The target was the small, acid-soluble spore protein Tlp from Geobacillus sp.

Target sequence: MAHHRPKPDDRSDNVEKLQDMVQNTIENIEKAEETMQFASPEEREKIAEKNKRREEAIAAMRAEIKDEAAARENGYR

Starting nanobody, numbered sequentially along the chain: EVQLVESGGGLVQPGGSLRLSCAASGFTFSFAYMSWVRQAPGKGLEWVSYINAITDTTNYADSVKGRFTISRDNSKNTLYLQMNSLRAEDTASYYCARQRVRRPGYAVWGQGTLVTVSS

Here is the predicted structure of the unmutated complex.
Amino acid sequence: MAHHRPKPDDRSDNVEKLQDMVQNTIENIEKAEETMQFASPEEREKIAEKNKRREEAIAAMRAEIKDEAAARENGYR
Amino acid sequence: EVQLVESGGGLVQPGGSLRLSCAASGFTFSFAYMSWVRQAPGKGLEWVSYINAITDTTNYADSVKGRFTISRDNSKNTLYLQMNSLRAEDTASYYCARQRVRRPGYAVWGQGTLVTVSS
């Protein structure tokens, strides 16, 4: 009788997947920031606009992670 | 443009407490992984603590566990280090740093704030 894995429910996988997506998006922001200092003013504006959209996505994903974590605490020990 | 500015260092007696602050600007603080790193006089850099940007989970060096607490206030773009039960060996310059995600090293360093623990 091996308890080899918890039920493969998407709840815990969803949080890990969202965390990975946030980390990837943050890494992309970091790389874009590194290139901005060598960019033309027009290119800097485009990079900043893209990073703003990335930040909006991060905020949404982070809010979802917190909601999923709160649901776990209320439903799990 | 991008800056980290530490404050709150000073002279304190052993057993005392001190709260360090690190004001951040020029980047979105709430998505940054932040660390405290210290350097004792004549010694190398020693990692002290970090806080995960996504989950707010914290981690500490063994030498400070139970005595130091890292925290942050995203509305003020400020990282904190509460230091309790201070010891002479805690004497160091304390730096806040923005930790790179999934790559080695730190993207941004502060100037440091000196903490001296002495009778």
């Amino acid at each position: 009788m091996a308890h080899h894995r918890p039920k493969p429910d998407d709840r815990s996988d969803n949080v890990e997947k969202l965390q990975d997506m946030v980390q990837n998006t943050i890494e992309n922001i970091e790389k874009a920031e590194e290139t901005m200092q060598f960019a033309s003013p027009e290119e800097r504006e485009k990079i900043a606009e893209k990073n703003k959209r990335r930040e909006e996505a991060i905020a949404a994903m982070r809010a979802e992670i917190k909601d999923e974590a709160a649901a776990r605490e209320n439903g799990y020990r | 443009e991008v800056q980290l500015v530490e404050s709150g260092g000073g002279l304190v007696q052993p057993g005392g407490s001190l709260r360090l602050s690190c004001a951040a600007s020029g980047f979105t603080f709430s998505f940054a992984y932040m660390s405290w790193v210290r350097q004792a006089p004549g010694k190398g850099l020693e990692w002290v603590s970090y806080i995960n940007a996504i989950t707010d989970t914290t981690n500490y060096a063994d030498s400070v566990k139970g005595r130091f607490t890292i925290s942050r206030d995203n509305s003020k773009n400020t990282l904190y280090l509460q230091m309790n039960s201070l010891r002479a060996e805690d004497t160091a310059s304390y730096y806040c740093a923005r930790q790179r995600v999934r790559r080695p090293g730190y993207a941004v360093w502060g100037q440091g704030t000196l903490v001296t623990v002495s009778s």

Nothing here was measured; every structure and outcome is a computed prediction.

## Step 1: F31N

In the binder's CDR1, F31 lay against target E55, I58 and A59. The modeled complex suggested that F31N tightened binding relative to the starting design, and it was kept. N31 touched target I26 and I58, so a smaller, polar side chain may have fitted better there. Elsewhere, binder Y33 gained packing against target Q23, while binder R102 lost its hydrogen bond to Q23 and T28 its packing against E55.

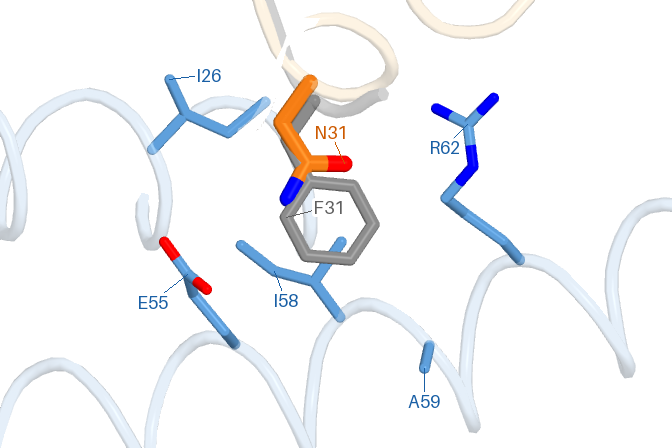
F31N, with the old side chain in gray, the new one in orange, and target I26, E55, I58, A59 and R62 in blue. Dashes in these pictures mark polar contacts in a single prediction; a bond that most other predictions lack is treated as absent in the text.

## Step 2: T55I

T55, in the binder's CDR2, rested against target Q19. With T55I the predicted hold on the target was looser, so threonine stayed. The variant could not be placed reliably, but the polar glutamine may have favored a small, polar neighbor.

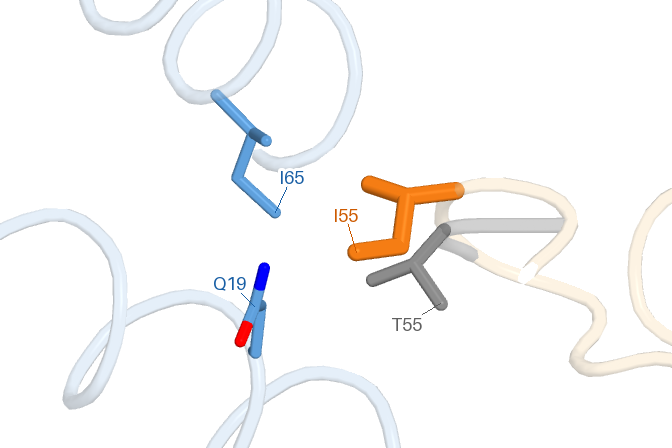
T55I beside target Q19 and I65.

## Step 3: V101I+R102F

In CDR3, binder V101 touched target Q23, I26 and E30, with a backbone hydrogen bond to E30. Binder R102 formed a salt bridge with target D20, touched Q23 and hydrogen-bonded to N24. Expected binding for V101I+R102F was far weaker than for the best design so far, and the pair was dropped. No dependable complex emerged. Losing arginine's polar contacts was a plausible cause, though neither substitution was tried alone.

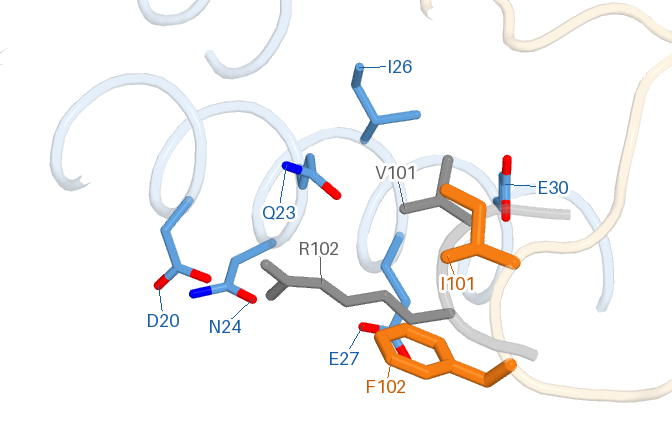
V101I+R102F overlaid on the earlier pose, with target D20, Q23, N24, I26, E27 and E30.

## Step 4: T28M

Binder T28, in CDR1, hydrogen-bonded to target E55. Modeling suggested that T28M left binding about unchanged, and it was not kept. Methionine lay against E55 instead, perhaps offsetting the lost bond.

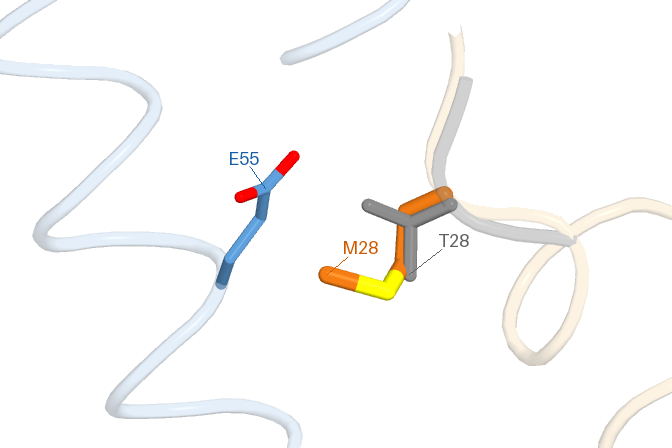
T28M beside target E55.

## Step 5: R98F

Binder R98, in CDR3, formed a salt bridge with target E33. R98F made the predicted hold much looser and was discarded. Its placement was uncertain, but phenylalanine probably suited this acidic patch poorly because it cannot pair with a negative charge.

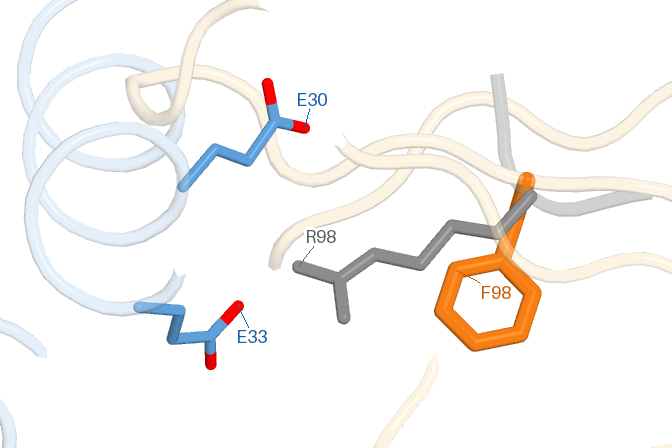
R98F overlaid on the earlier pose, with target E30 and E33.

## Step 6: R103K

Binder R103, in CDR3, made salt bridges to target E30 and E34 and touched K31. R103K was expected to bind more weakly than the best design so far, so arginine stayed. No reliable contacts could be assigned. Lysine kept the charge but may have lacked the reach and broad head group to span both glutamates.

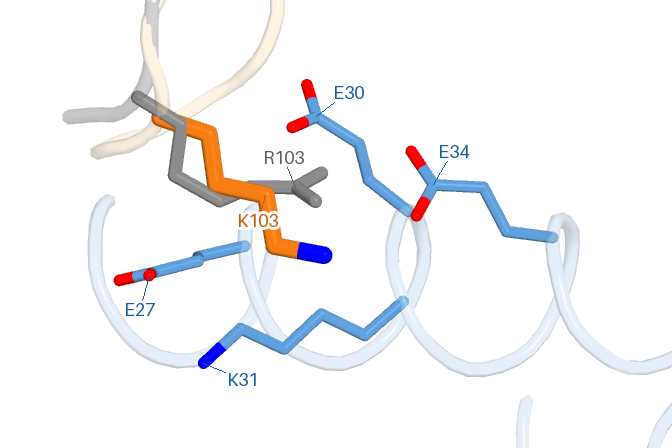
R103K overlaid on the earlier pose, with target E27, E30, K31 and E34.

## Step 7: Y33D

Binder Y33, in CDR1, leaned on target Q23. The modeled complex suggested that Y33D tightened binding, and it was carried forward. D33 made no lasting target contact, but binder N52 gained a hydrogen bond to Q23 and binder I54 came against it. Binder R98 switched its salt bridge from target E33 to E30. Removing the ring may have let CDR2 settle closer to the helix.

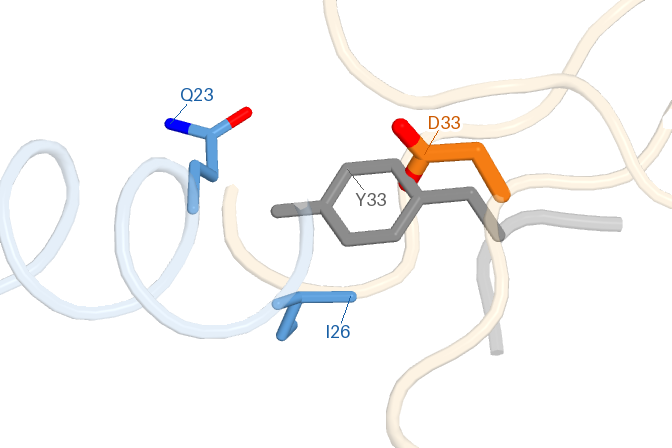
Y33D with target Q23 and I26.

## Step 8: R103N

Binder R103 still bridged target E30 and E34 and touched K31. With R103N the computed hold was far looser, and the substitution was dropped. The bound arrangement was unresolved; short, neutral asparagine presumably could replace neither salt bridge.

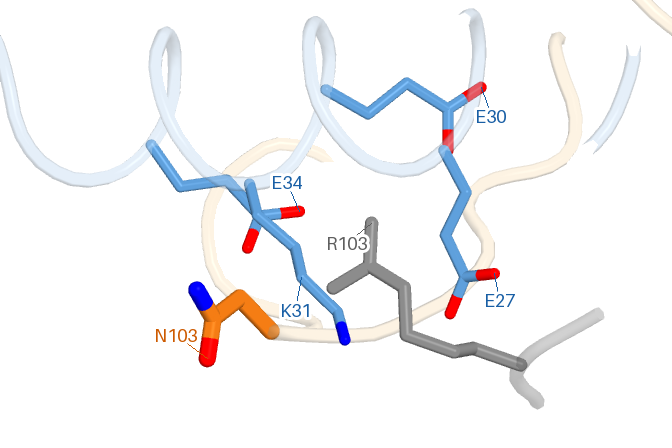
R103N overlaid on the earlier pose, with target E27, E30, K31 and E34.

## Step 9: V101M

Binder V101 sat against target Q23, I26, E27 and E30. Expected binding for V101M was stronger than for the best design so far, and it was adopted. Methionine kept the backbone bond to E30 and packed against the other three, while binder N31 regained contact with target I58. The flexible, unbranched side chain may have followed the helix surface better.

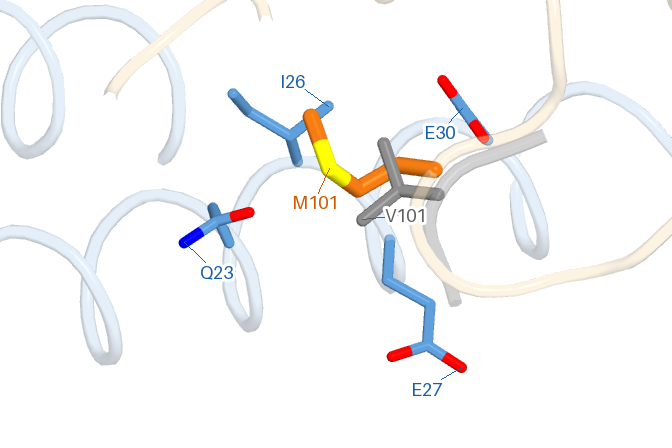
V101M with target Q23, I26, E27 and E30.

## Step 10: S30L

Binder S30, in CDR1, made a backbone hydrogen bond to target R62. Modeling suggested that S30L greatly loosened binding, so serine stayed. No trustworthy complex resulted, and the earlier contact did not explain the loss, since leucine can make the same backbone bond.

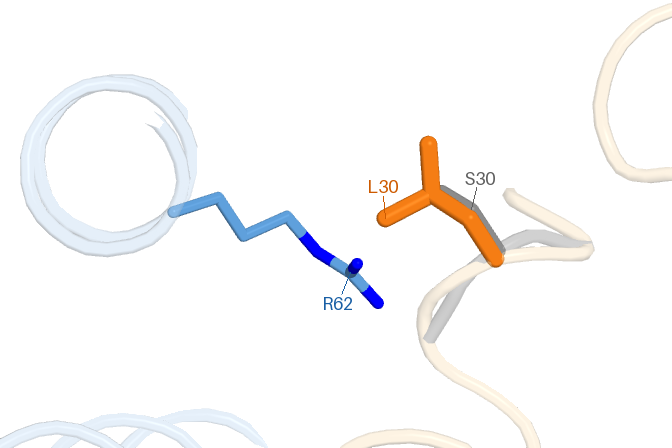
S30L overlaid on the earlier pose, with target R62.

## Step 11: I54Y+R100K

Binder I54 nestled among target Q19, V22, Q23 and I26, while R100 in CDR3 formed a salt bridge with target E34. I54Y+R100K made the predicted hold far looser and was rejected. The variant had no dependable placement. Crowding by tyrosine or lysine's shorter reach could have been responsible, but the two effects were not separated.

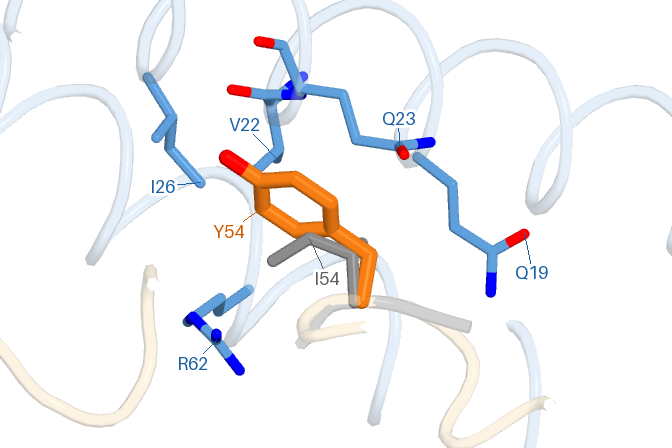
I54Y overlaid on the earlier pose, with target Q19, V22, Q23, I26 and R62.

## Step 12: R100S

R100S replaced the binder arginine paired with target E34. Binding was expected to be much weaker than for the best design so far, and R100 stayed. The new contacts were uncertain, but loss of the salt bridge was the likely cause.

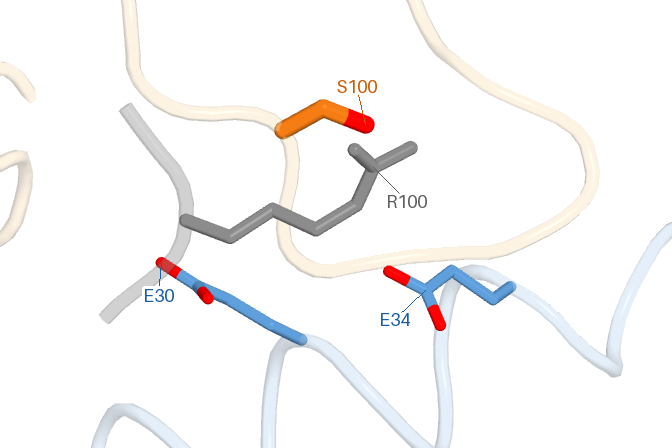
R100S overlaid on the earlier pose, with target E30 and E34.

## Step 13: A107S

Binder A107, in CDR3, had no persistent target contact. The modeled complex suggested that A107S made little difference to binding, and alanine stayed. Serine did not engage the target either, which probably explained the result.

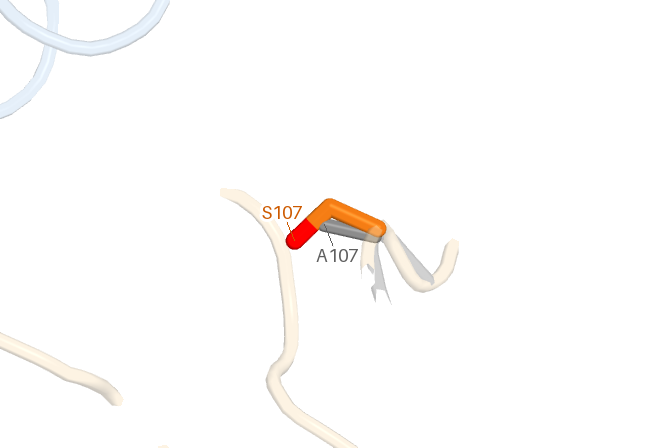
A107S, with no target residue close enough to draw.

## Step 14: A53V

Binder A53, in CDR2, made a backbone hydrogen bond to target R62. With A53V the predicted hold was about the same, and it was not adopted. Valine only grazed R62, and binder N31 lost contact with target I58, suggesting that neither contact was decisive.

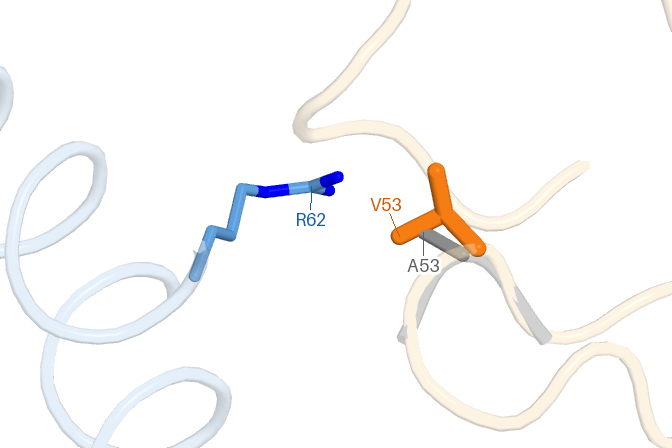
A53V beside target R62.

## Step 15: S30L+A107S

Binder S30 had its backbone bond to target R62, while binder A107 had no stable partner on the target. S30L+A107S was expected to bind more strongly than the best design so far, and both were kept. L30 retained the bond and also lay against R62. Binder N31 gained a hydrogen bond to R62 and left target I58, while S107 remained disengaged. The added R62 contacts may have helped, but they did not explain why leucine, so unfavorable alone, was favored alongside the otherwise neutral A107S.

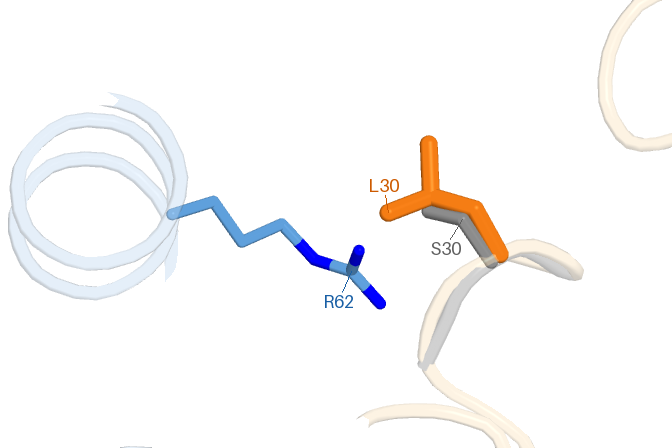
S30L beside target R62.

## Step 16: R103H

Binder R103 touched target E27 and K31 and bridged E30 and E34. Modeling suggested that R103H loosened binding, and it was dropped. Histidine touched and hydrogen-bonded to E27 alone. Shorter and mostly uncharged, it apparently could not make up for the two salt bridges.

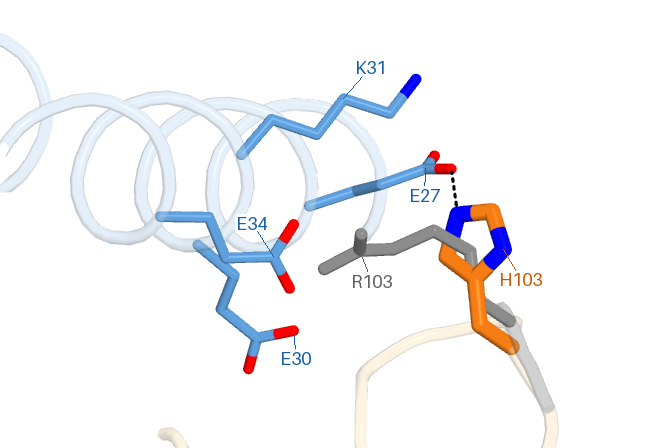
R103H with target E27, E30, K31 and E34.

## Step 17: M101V

Binder M101 lay along target Q23, I26 and E27, with a backbone bond to E30. Reverting it with M101V made the predicted hold looser, so methionine stayed. Valine kept those contacts and added packing against E30, suggesting again that side-chain fit mattered more than touching another residue.

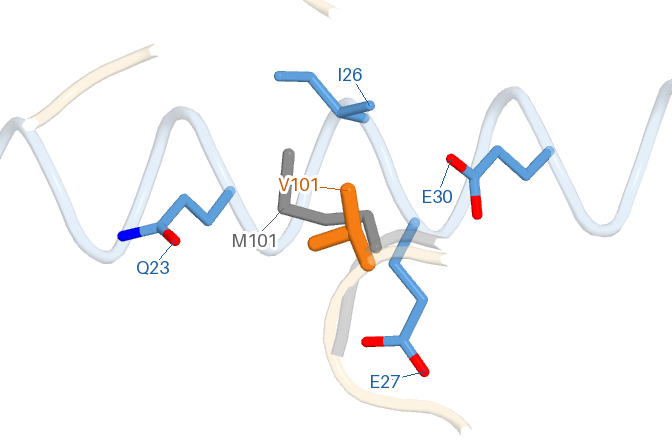
M101V with target Q23, I26, E27 and E30.

## The resulting design

The best design overall came from step 15 and carried S30L+F31N+Y33D+V101M+A107S. It was predicted to bind far better than the start, with moderate confidence in the modeled interface.

Final sequence: EVQLVESGGGLVQPGGSLRLSCAASGFTFLNADMSWVRQAPGKGLEWVSYINAITDTTNYADSVKGRFTISRDNSKNTLYLQMNSLRAEDTASYYCARQRMRRPGYSVWGQGTLVTVSS

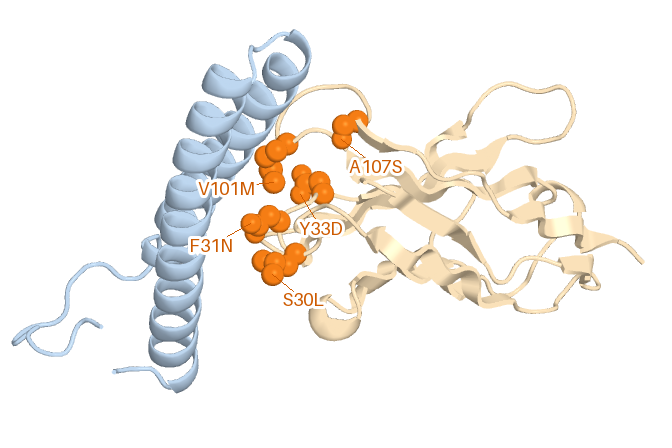
The whole final complex, with the target in pale blue, the binder in pale orange and side chains that differ from the start as orange spheres.

## What the predictions favored

The predictions favored CDR3 arginines facing the target's acidic helical surface: binder R98 with target E30 and E33, R100 with E34, and R103 with E30 and E34. Binder R102 paired with target D20, although its contribution was never isolated.

Around target Q23 and I26, they favored methionine over valine at binder position 101, and aspartate over tyrosine at 33. Binder I54 supplied hydrophobic packing there and N52 a hydrogen bond. In CDR1, asparagine was preferred to phenylalanine at 31, and leucine at 30, against target R62, was favored only together with S107.

The predictions argued against removing the charge at binder positions 98, 100 or 103, and even against lysine at 103. T55I, V101I+R102F and I54Y+R100K were likewise disfavored.